The binder covers a surface formed by one helix and the exposed edge of a β-sheet on its target, a bacterial short chain dehydrogenase. It is a 77-residue minibinder that lays a strand along the sheet and a helix against the helix.

Target sequence: MPDKVYVITGPTSGFGRRTALELAEHGTVVLVGRNAAKLDDVRSSIEGRGGKAVSVLCDLSDLTSVRRAVAQITELGLPITGVLNNAGIFPNRPGTNALG

Starting binder: MKVRILFFNDVDLDKLAKAMKKRVKFLLGGEPVKFKPNKEYLEIEIEIPDADEDDEEEEEKEAEKLIKLVKDIFVDN

Backbone model:
């Protein structure tokens, strides 16, 4: 399993996409966004370069969606190194349960 | 627009925040940046106030600086 895991919101364009591609060279990236097709595009680009990525569908304007995404990421059981909140506020809870 | 970077590590987060303030001064030049260490992680909030297209070249330079900063935090730490 990867030693480093990075959670990135807003990963499908601009700064977020460039950063996701860069970080995927160093660990597994968890791509959090609201558009499944765009997430799949970024994931395929990462995998095409030999990287590892996981897509998590999340509408950041919907608190219930955010809580489900946090639970989904927590269930992965991955050791989260960091979170880049590029598109909006994403709770920091994904790493706390993994530590406890 | 705000970009928030959260870093989770067993490092002394107050010491890391102080070191990153010096690095941010050299990399970002006066951009509004807030450092919020706590017991679980270091949060770095970077405010990007200019959404206009008056200077595309500067906007790209700022993005490159942010990407380098994120790599310095996540990879070189």
């Amino acid at each position: 399993m990867p030693d480093k895991v990075y959670v990135i919101t807003g990963p499908t364009s601009g700064f977020g996409r460039r950063t996701a591609l860069e970080l995927a060279e160093h660990g597994t990236v968890v791509l959090v966004g609201r558009n499944a097709a765009k997430l799949d595009d970024v994931r395929s680009s990462i995998e095409g370069r030999g990287g590892k990525a996981v897509s998590v569908l999340c509408d950041l304007s919907d608190l219930t969606s955010v809580r489900r995404a946090v639970a989904q990421i927590t269930e992965l059981g991955l050791p989260i190194t960091g979170v880049l909140n590029n598109a909006g506020i994403f709770p920091n809870r994904p790493g706390t349960n993994a530590l406890g | 627009m705000k970009v928030r970077i959260l870093f989770f590590n067993d490092v002394d987060l107050d010491k890391l925040a102080k070191a990153m303030k010096k690095r941010v001064k050299f990399l970002l030049g006066g951009e509004p940046v807030k450092f919020k260490p706590n017991k679980e992680y270091l949060e770095i909030e970077i405010e990007i106030p200019d959404a206009d297209e008056d200077d595309e070249e500067e906007e790209e330079k700022e993005a490159e600086k942010l990407i380098k900063l994120v790599k310095d935090i996540f990879v070189d730490n």

All structures and binding changes here come from computer prediction, not laboratory measurement. Every substitution is in the binder, and each mutant is built from and compared with the baseline, the best design so far.

Q: The first mutant changes leucine 6 to arginine. This strand residue packs against the target's Val83 and Asn92, and its backbone hydrogen-bonds to Val83. Is affinity predicted to rise or fall?

A: It falls, and no reliable pose emerges. Losing leucine's packing may matter in this starting design, which remains the baseline.

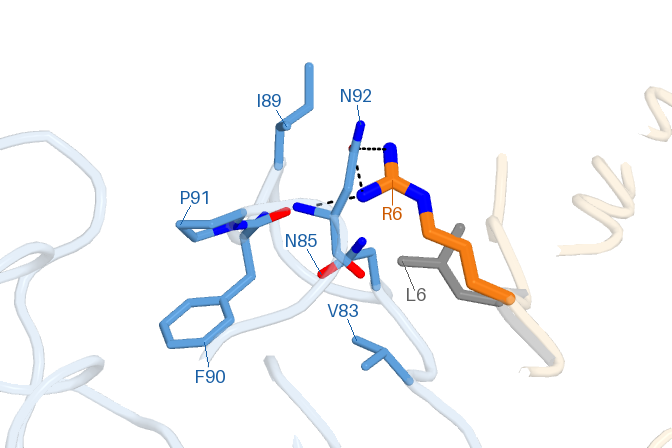
Leucine 6 to arginine near the target's Val83 and Asn92, with the old side chain gray, the new one orange and target residues blue. Dashes in these pictures mark polar contacts in a single prediction; some don't hold up in repeat predictions, and the text doesn't count them.

Q: Helix residue Phe74 rests on the target's Tyr6, Leu23 and Gly82, and Val75 on its His26. How would you rate phenylalanine 74 to lysine with valine 75 to leucine?

A: Very harmful to predicted binding, leaving the pose uncertain. Lysine's charge probably suits this nonpolar patch poorly, although either substitution could contribute.

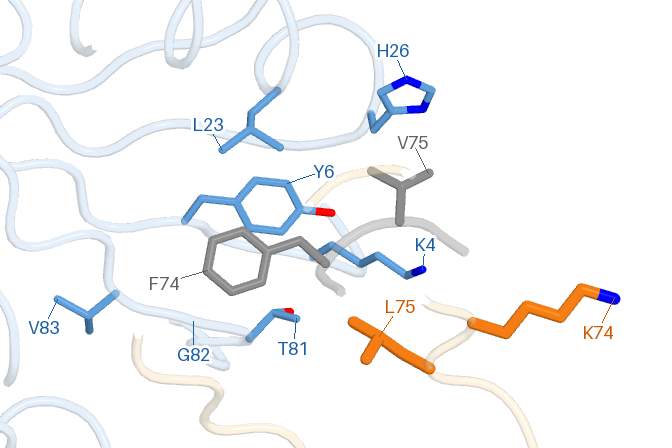
Phenylalanine 74 to lysine and valine 75 to leucine, laid onto the earlier pose near the target's Tyr6, Leu23 and His26.

Q: Arg4 pairs backbone to backbone with the target's Asn85. Does arginine 4 to glutamine make a weaker or stronger partner?

A: Stronger, the model suggests, and this becomes the baseline. Gln4 keeps the pairing and adds a hydrogen bond to Asn85, plausibly because amide side chains can both donate and accept such bonds.

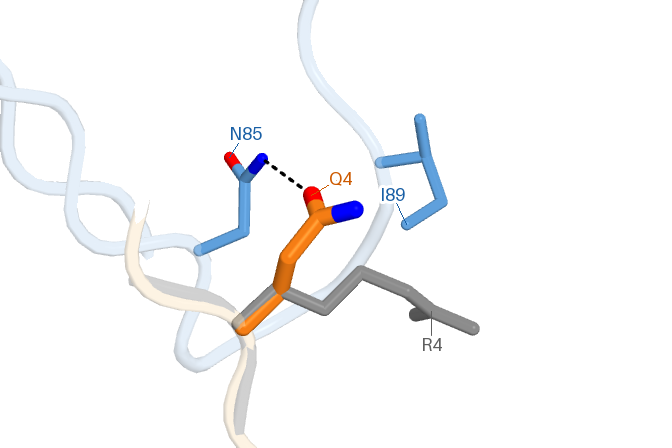
Arginine 4 to glutamine beside the target's Asn85 and Ile89.

Q: Phe7 lies against the target's Thr81, while Ala63 only grazes its Phe15 and Arg18. Does the binder attach better after phenylalanine 7 to tyrosine and alanine 63 to histidine?

A: Yes, it is predicted to, and both are kept. Tyr7 stays on Thr81, and His63 reaches the target's Gly14 and Phe15. The larger residue may fill a gap, but neither substitution is tested alone.

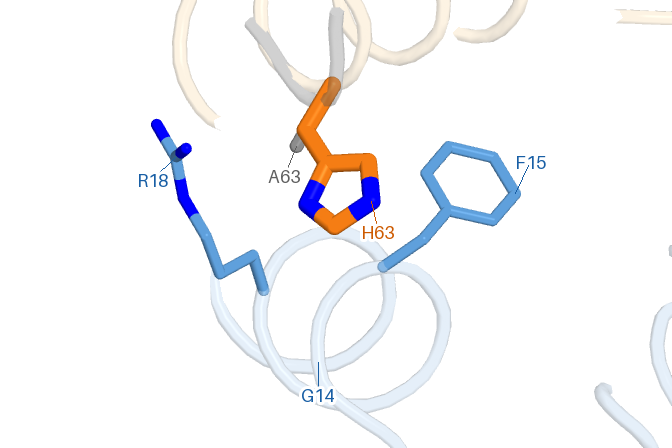
Alanine 63 to histidine near the target's Gly14, Phe15 and Arg18.

Q: Val3 contacts the target's Phe15 and Leu84, and loop residue Tyr41 packs against and hydrogen-bonds to its Asn92. Does binding go down with valine 3 to histidine and tyrosine 41 to leucine?

A: Yes, predicted binding drops sharply, with no dependable pose. Histidine may be too polar and bulky there, and leucine lacks tyrosine's hydroxyl. The baseline stands.

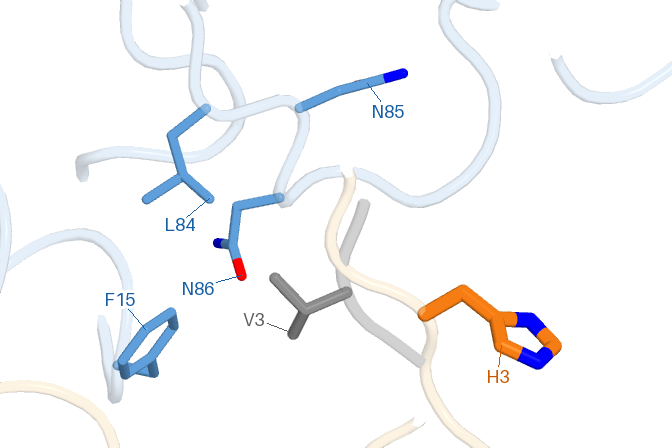
Valine 3 to histidine near the target's Phe15 and Leu84.

Q: Next come tyrosine 7 to lysine, glutamate 64 to glutamine, valine 70 to serine and lysine 71 to glutamate. Tyr7 and Val70 touch the target's Thr81 and Thr19, while Glu64 and Lys71 form salt bridges with its Arg18 and Glu22, respectively. Would this mutant outcompete the baseline?

A: No, it is predicted to lose badly, and its placement is unclear. Glu71 would face a like charge and serine offers less packing, but the blame cannot be divided.

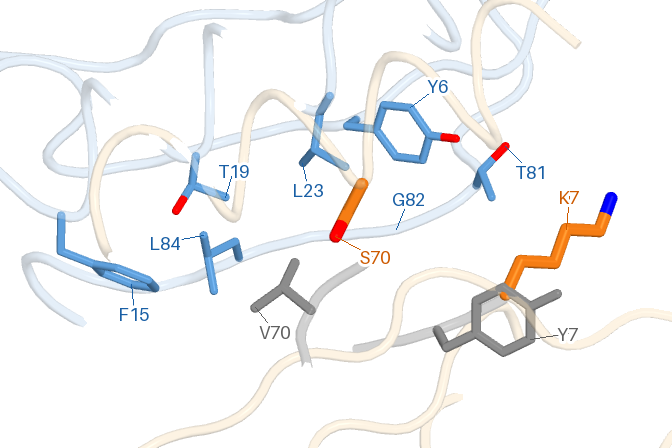
Valine 70 to serine and tyrosine 7 to lysine, laid onto the earlier pose near the target's Thr19, Leu23 and Thr81.

Q: Leu6 now contacts the target only at Val83, and Gly30 has no lasting contact. Do leucine 6 to arginine and glycine 30 to aspartate gain or lose affinity?

A: Neither: predicted affinity is roughly conserved, so the baseline stays. Arg6 keeps the backbone bond without the packing, Asp30 makes no steady contact, and Phe74 gains a backbone bond to the target's Tyr6. Arginine's effect here seems to depend on the surrounding design.

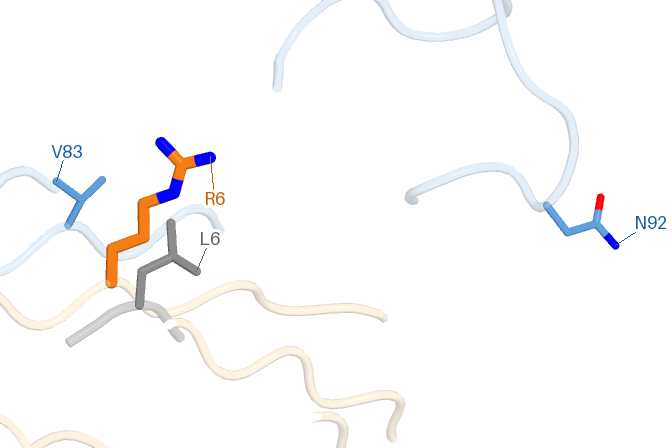
Leucine 6 to arginine beside the target's Val83 and Asn92.

Q: Ile5 brushes the target's Val83 and Leu84, Leu6 pairs with and packs on Val83, Glu40 has no steady contact, and Leu66 meets the target's Phe15. How do you rate isoleucine 5 to leucine, leucine 6 to arginine, glutamate 40 to lysine and leucine 66 to alanine together?

A: Beneficial, by prediction, and all enter the baseline. Leu5 settles on Leu84, Arg6 keeps its backbone bond, and Lys40 remains off the interface. Ala66 still touches Phe15, as the binder's Ile48 now does, and Phe74 gains its backbone bond to the target's Tyr6. Nonpolar repacking may explain the gain, though no single substitution can claim it.

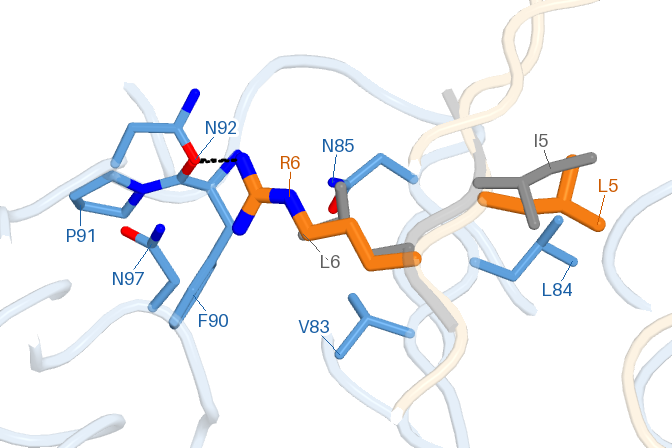
Leucine 6 to arginine and isoleucine 5 to leucine along the target's Val83, Leu84 and Asn85.

Q: Met1 and Ala66 both lean on the target's Phe15. Do methionine 1 to isoleucine and alanine 66 to serine give a weaker or stronger partner?

A: Weaker, the model suggests, so neither is kept. Ile1 leaves Phe15 and just skims the target's Asn86, Ser66 stays on the ring, and Glu64 loses its salt bridge. Phe15 may prefer more nonpolar cover.

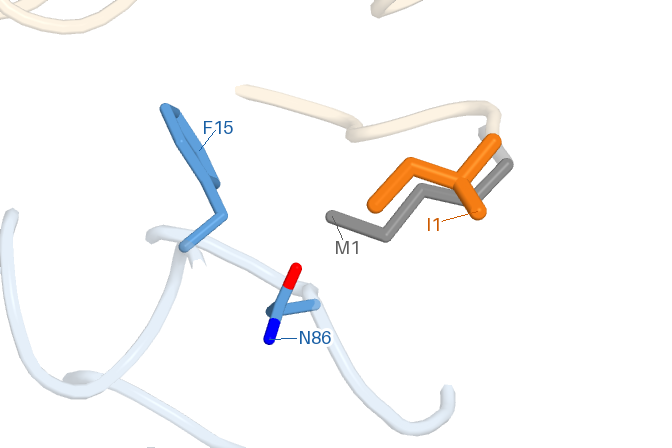
Methionine 1 to isoleucine near the target's Phe15 and Asn86.

Q: Phe74 nestles among the target's Tyr6, Leu23, Gly82 and Val83, with its backbone bonded to Tyr6. Does phenylalanine 74 to tryptophan help the binder attach?

A: No, predicted attachment is much poorer. Trp74 keeps that packing and adds the target's Leu84, but its backbone bond moves to the target's Lys4. The site seems to demand a particular shape, which the larger ring may overfill.

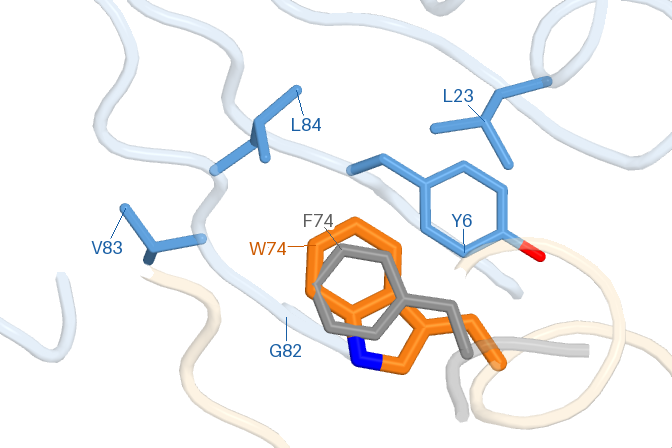
Phenylalanine 74 to tryptophan among the target's Tyr6, Leu23, Gly82, Val83 and Leu84.

Q: This mutant combines valine 3 to methionine, tyrosine 41 to methionine, glutamate 64 to asparagine and phenylalanine 74 to isoleucine. On the target, Val3 touches Phe15 and Leu84, Tyr41 grazes Asn97, Glu64 pairs with Arg18, and Phe74 sits by Tyr6 and Leu23. Does binding go down?

A: Yes, steeply in the prediction, and no trustworthy pose remains. Removing the ring at 74 is a likely contributor, though it is not isolated.

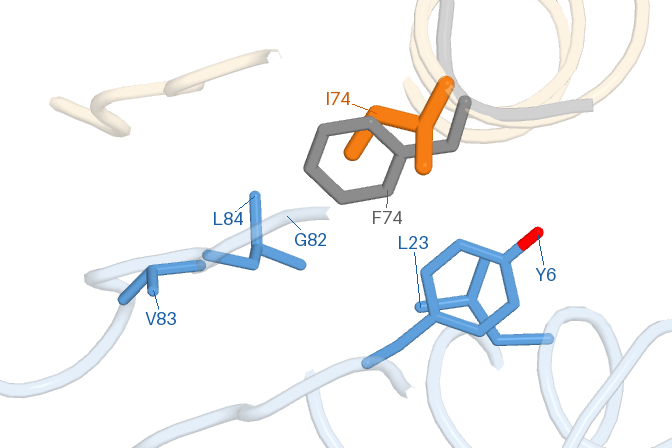
Phenylalanine 74 to isoleucine near the target's Tyr6, Leu23 and Val83.

Q: Glutamate 64 to glutamine removes the charge that pairs with the target's Arg18. Would it outcompete the baseline?

A: Probably not, as the model finds them evenly matched. Gln64 hardly reaches Arg18, but the binder's Glu59 takes over the salt bridge and Glu60 packs alongside, apparently compensating. The baseline is unchanged.

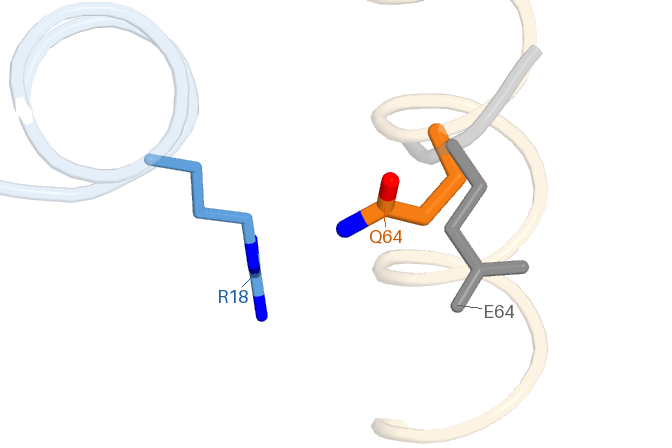
Glutamate 64 to glutamine beside the target's Arg18.

Q: Glutamate 64 to lysine reverses that same charge facing Arg18. Is affinity gained or lost?

A: Neither, by prediction, and the baseline holds. Lys64 has no lasting target contact, while Glu60 packs against Arg18 and His63 hydrogen-bonds to it. The original salt bridge looks replaceable.

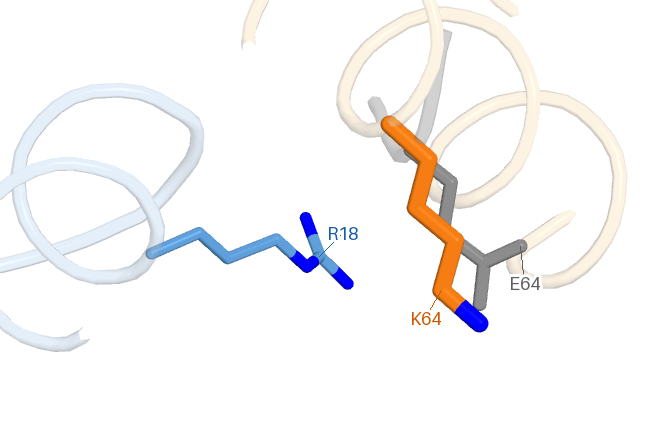
Glutamate 64 to lysine beside the target's Arg18.

Q: Glu47, on another strand, makes no steady target contact. How would you rate glutamate 47 to aspartate combined with glutamate 64 to lysine, again replacing Arg18's partner?

A: Beneficial to predicted binding, and both are carried forward. Neither new residue holds a target contact, but Glu59 bridges to Arg18, Glu60 packs against it, and His63 meets the target's Gly14. Since Lys64 alone is neutral, Asp47 seems to contribute, though the contacts do not show how.

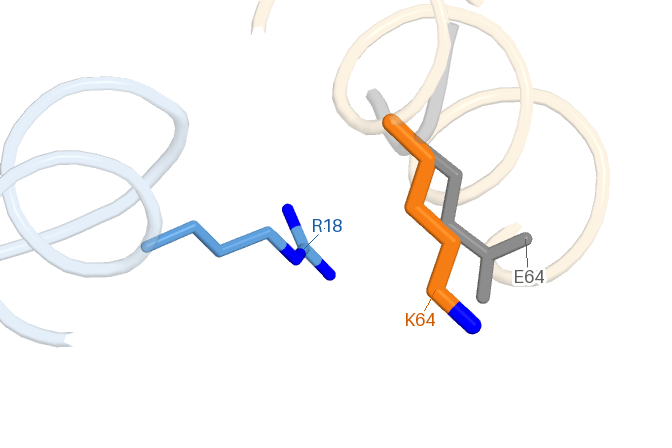
Glutamate 64 to lysine near the target's Arg18.

Q: Val70 rests against the target's Leu23. Does valine 70 to isoleucine make a weaker or stronger partner?

A: Weaker, according to the model, so valine stays. Ile70 also reaches the target's Phe15 and Thr19, but its extra bulk may crowd the helices. Added contact need not mean a better fit.

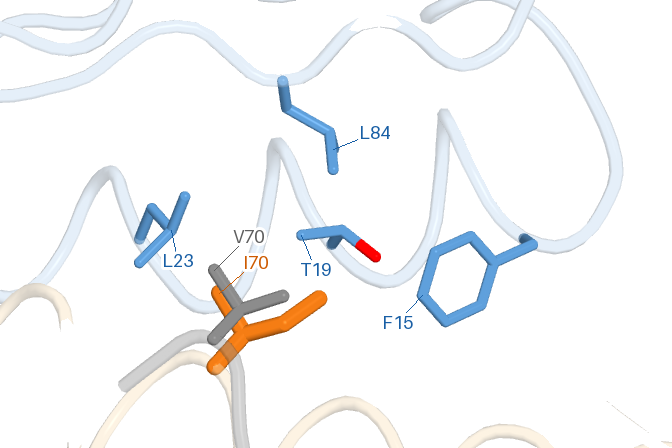
Valine 70 to isoleucine among the target's Phe15, Thr19 and Leu23.

Q: Pro32 sits in a loop with no regular target contact. Does the binder attach better after proline 32 to asparagine?

A: No, it is predicted to attach less well. Asn32 also stays off the interface, and Glu59 loses its bridge to the target's Arg18. Proline may stiffen the loop, but the contacts offer no direct explanation.

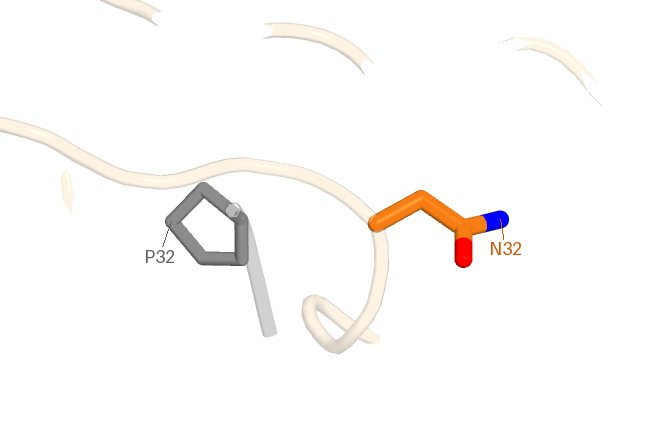
Proline 32 to asparagine, with the old binder laid onto the new pose and no target residue close enough to draw.

Q: Val3 fits against the target's Phe15 and Leu84. Does binding go down with valine 3 to isoleucine?

A: Yes, predicted binding declines. Ile3 keeps Phe15 but trades Leu84 for the target's Asn86, and Glu59's salt bridge disappears. Space seems tight, consistent with the losses in the mutants carrying histidine or methionine here.

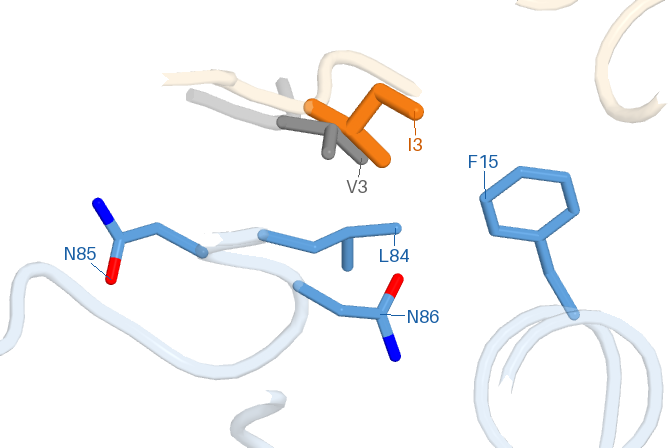
Valine 3 to isoleucine near the target's Phe15, Leu84 and Asn86.

Q: Helix residue Lys61 has no persistent target contact. Would lysine 61 to arginine outcompete the baseline?

A: Probably not, since they are predicted to be about level. Arg61 keeps the charge and likewise stays off the interface, so the baseline is retained.

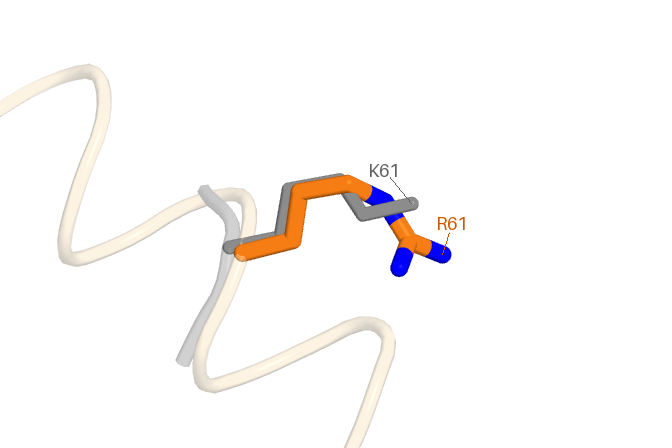
Lysine 61 to arginine, with no target residue close enough to draw.

The best design overall carries Gln4, Leu5, Arg6, Tyr7, Lys40, Asp47, His63, Lys64 and Ala66. It has a confidently modelled interface and is predicted to bind far better than the starting binder.

Final binder: MKVQLRYFNDVDLDKLAKAMKKRVKFLLGGEPVKFKPNKKYLEIEIDIPDADEDDEEEEEKEHKKAIKLVKDIFVDN

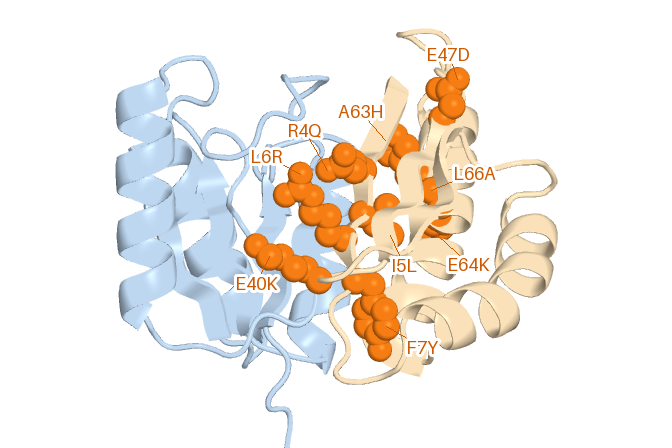
The whole final complex, with the target pale blue, the binder pale orange and side chains that differ from the start as orange spheres.

The predictions favor a binder whose strand pairs through the backbones of positions 4, 6 and 8 with the target's Asn85, Val83 and Thr81, with glutamine at 4 adding a hydrogen bond. They favor nonpolar cover for the target's Phe15 and Leu84, supplied here by Met1, Val3, Leu5, Ile48, Ala66 and Ile67, with His63 alongside. On the binder's helix, phenylalanine at 74 best suits the patch around the target's Tyr6 and Leu23. Lys71 complements the target's Glu22, while its Arg18 accepts varied partners, here Glu59, Glu60 and His63.

The predictions argue against enlarging Val3 or Val70, replacing Phe74 even with a bigger ring, and assuming that a residue away from the interface, such as Pro32, is free to change.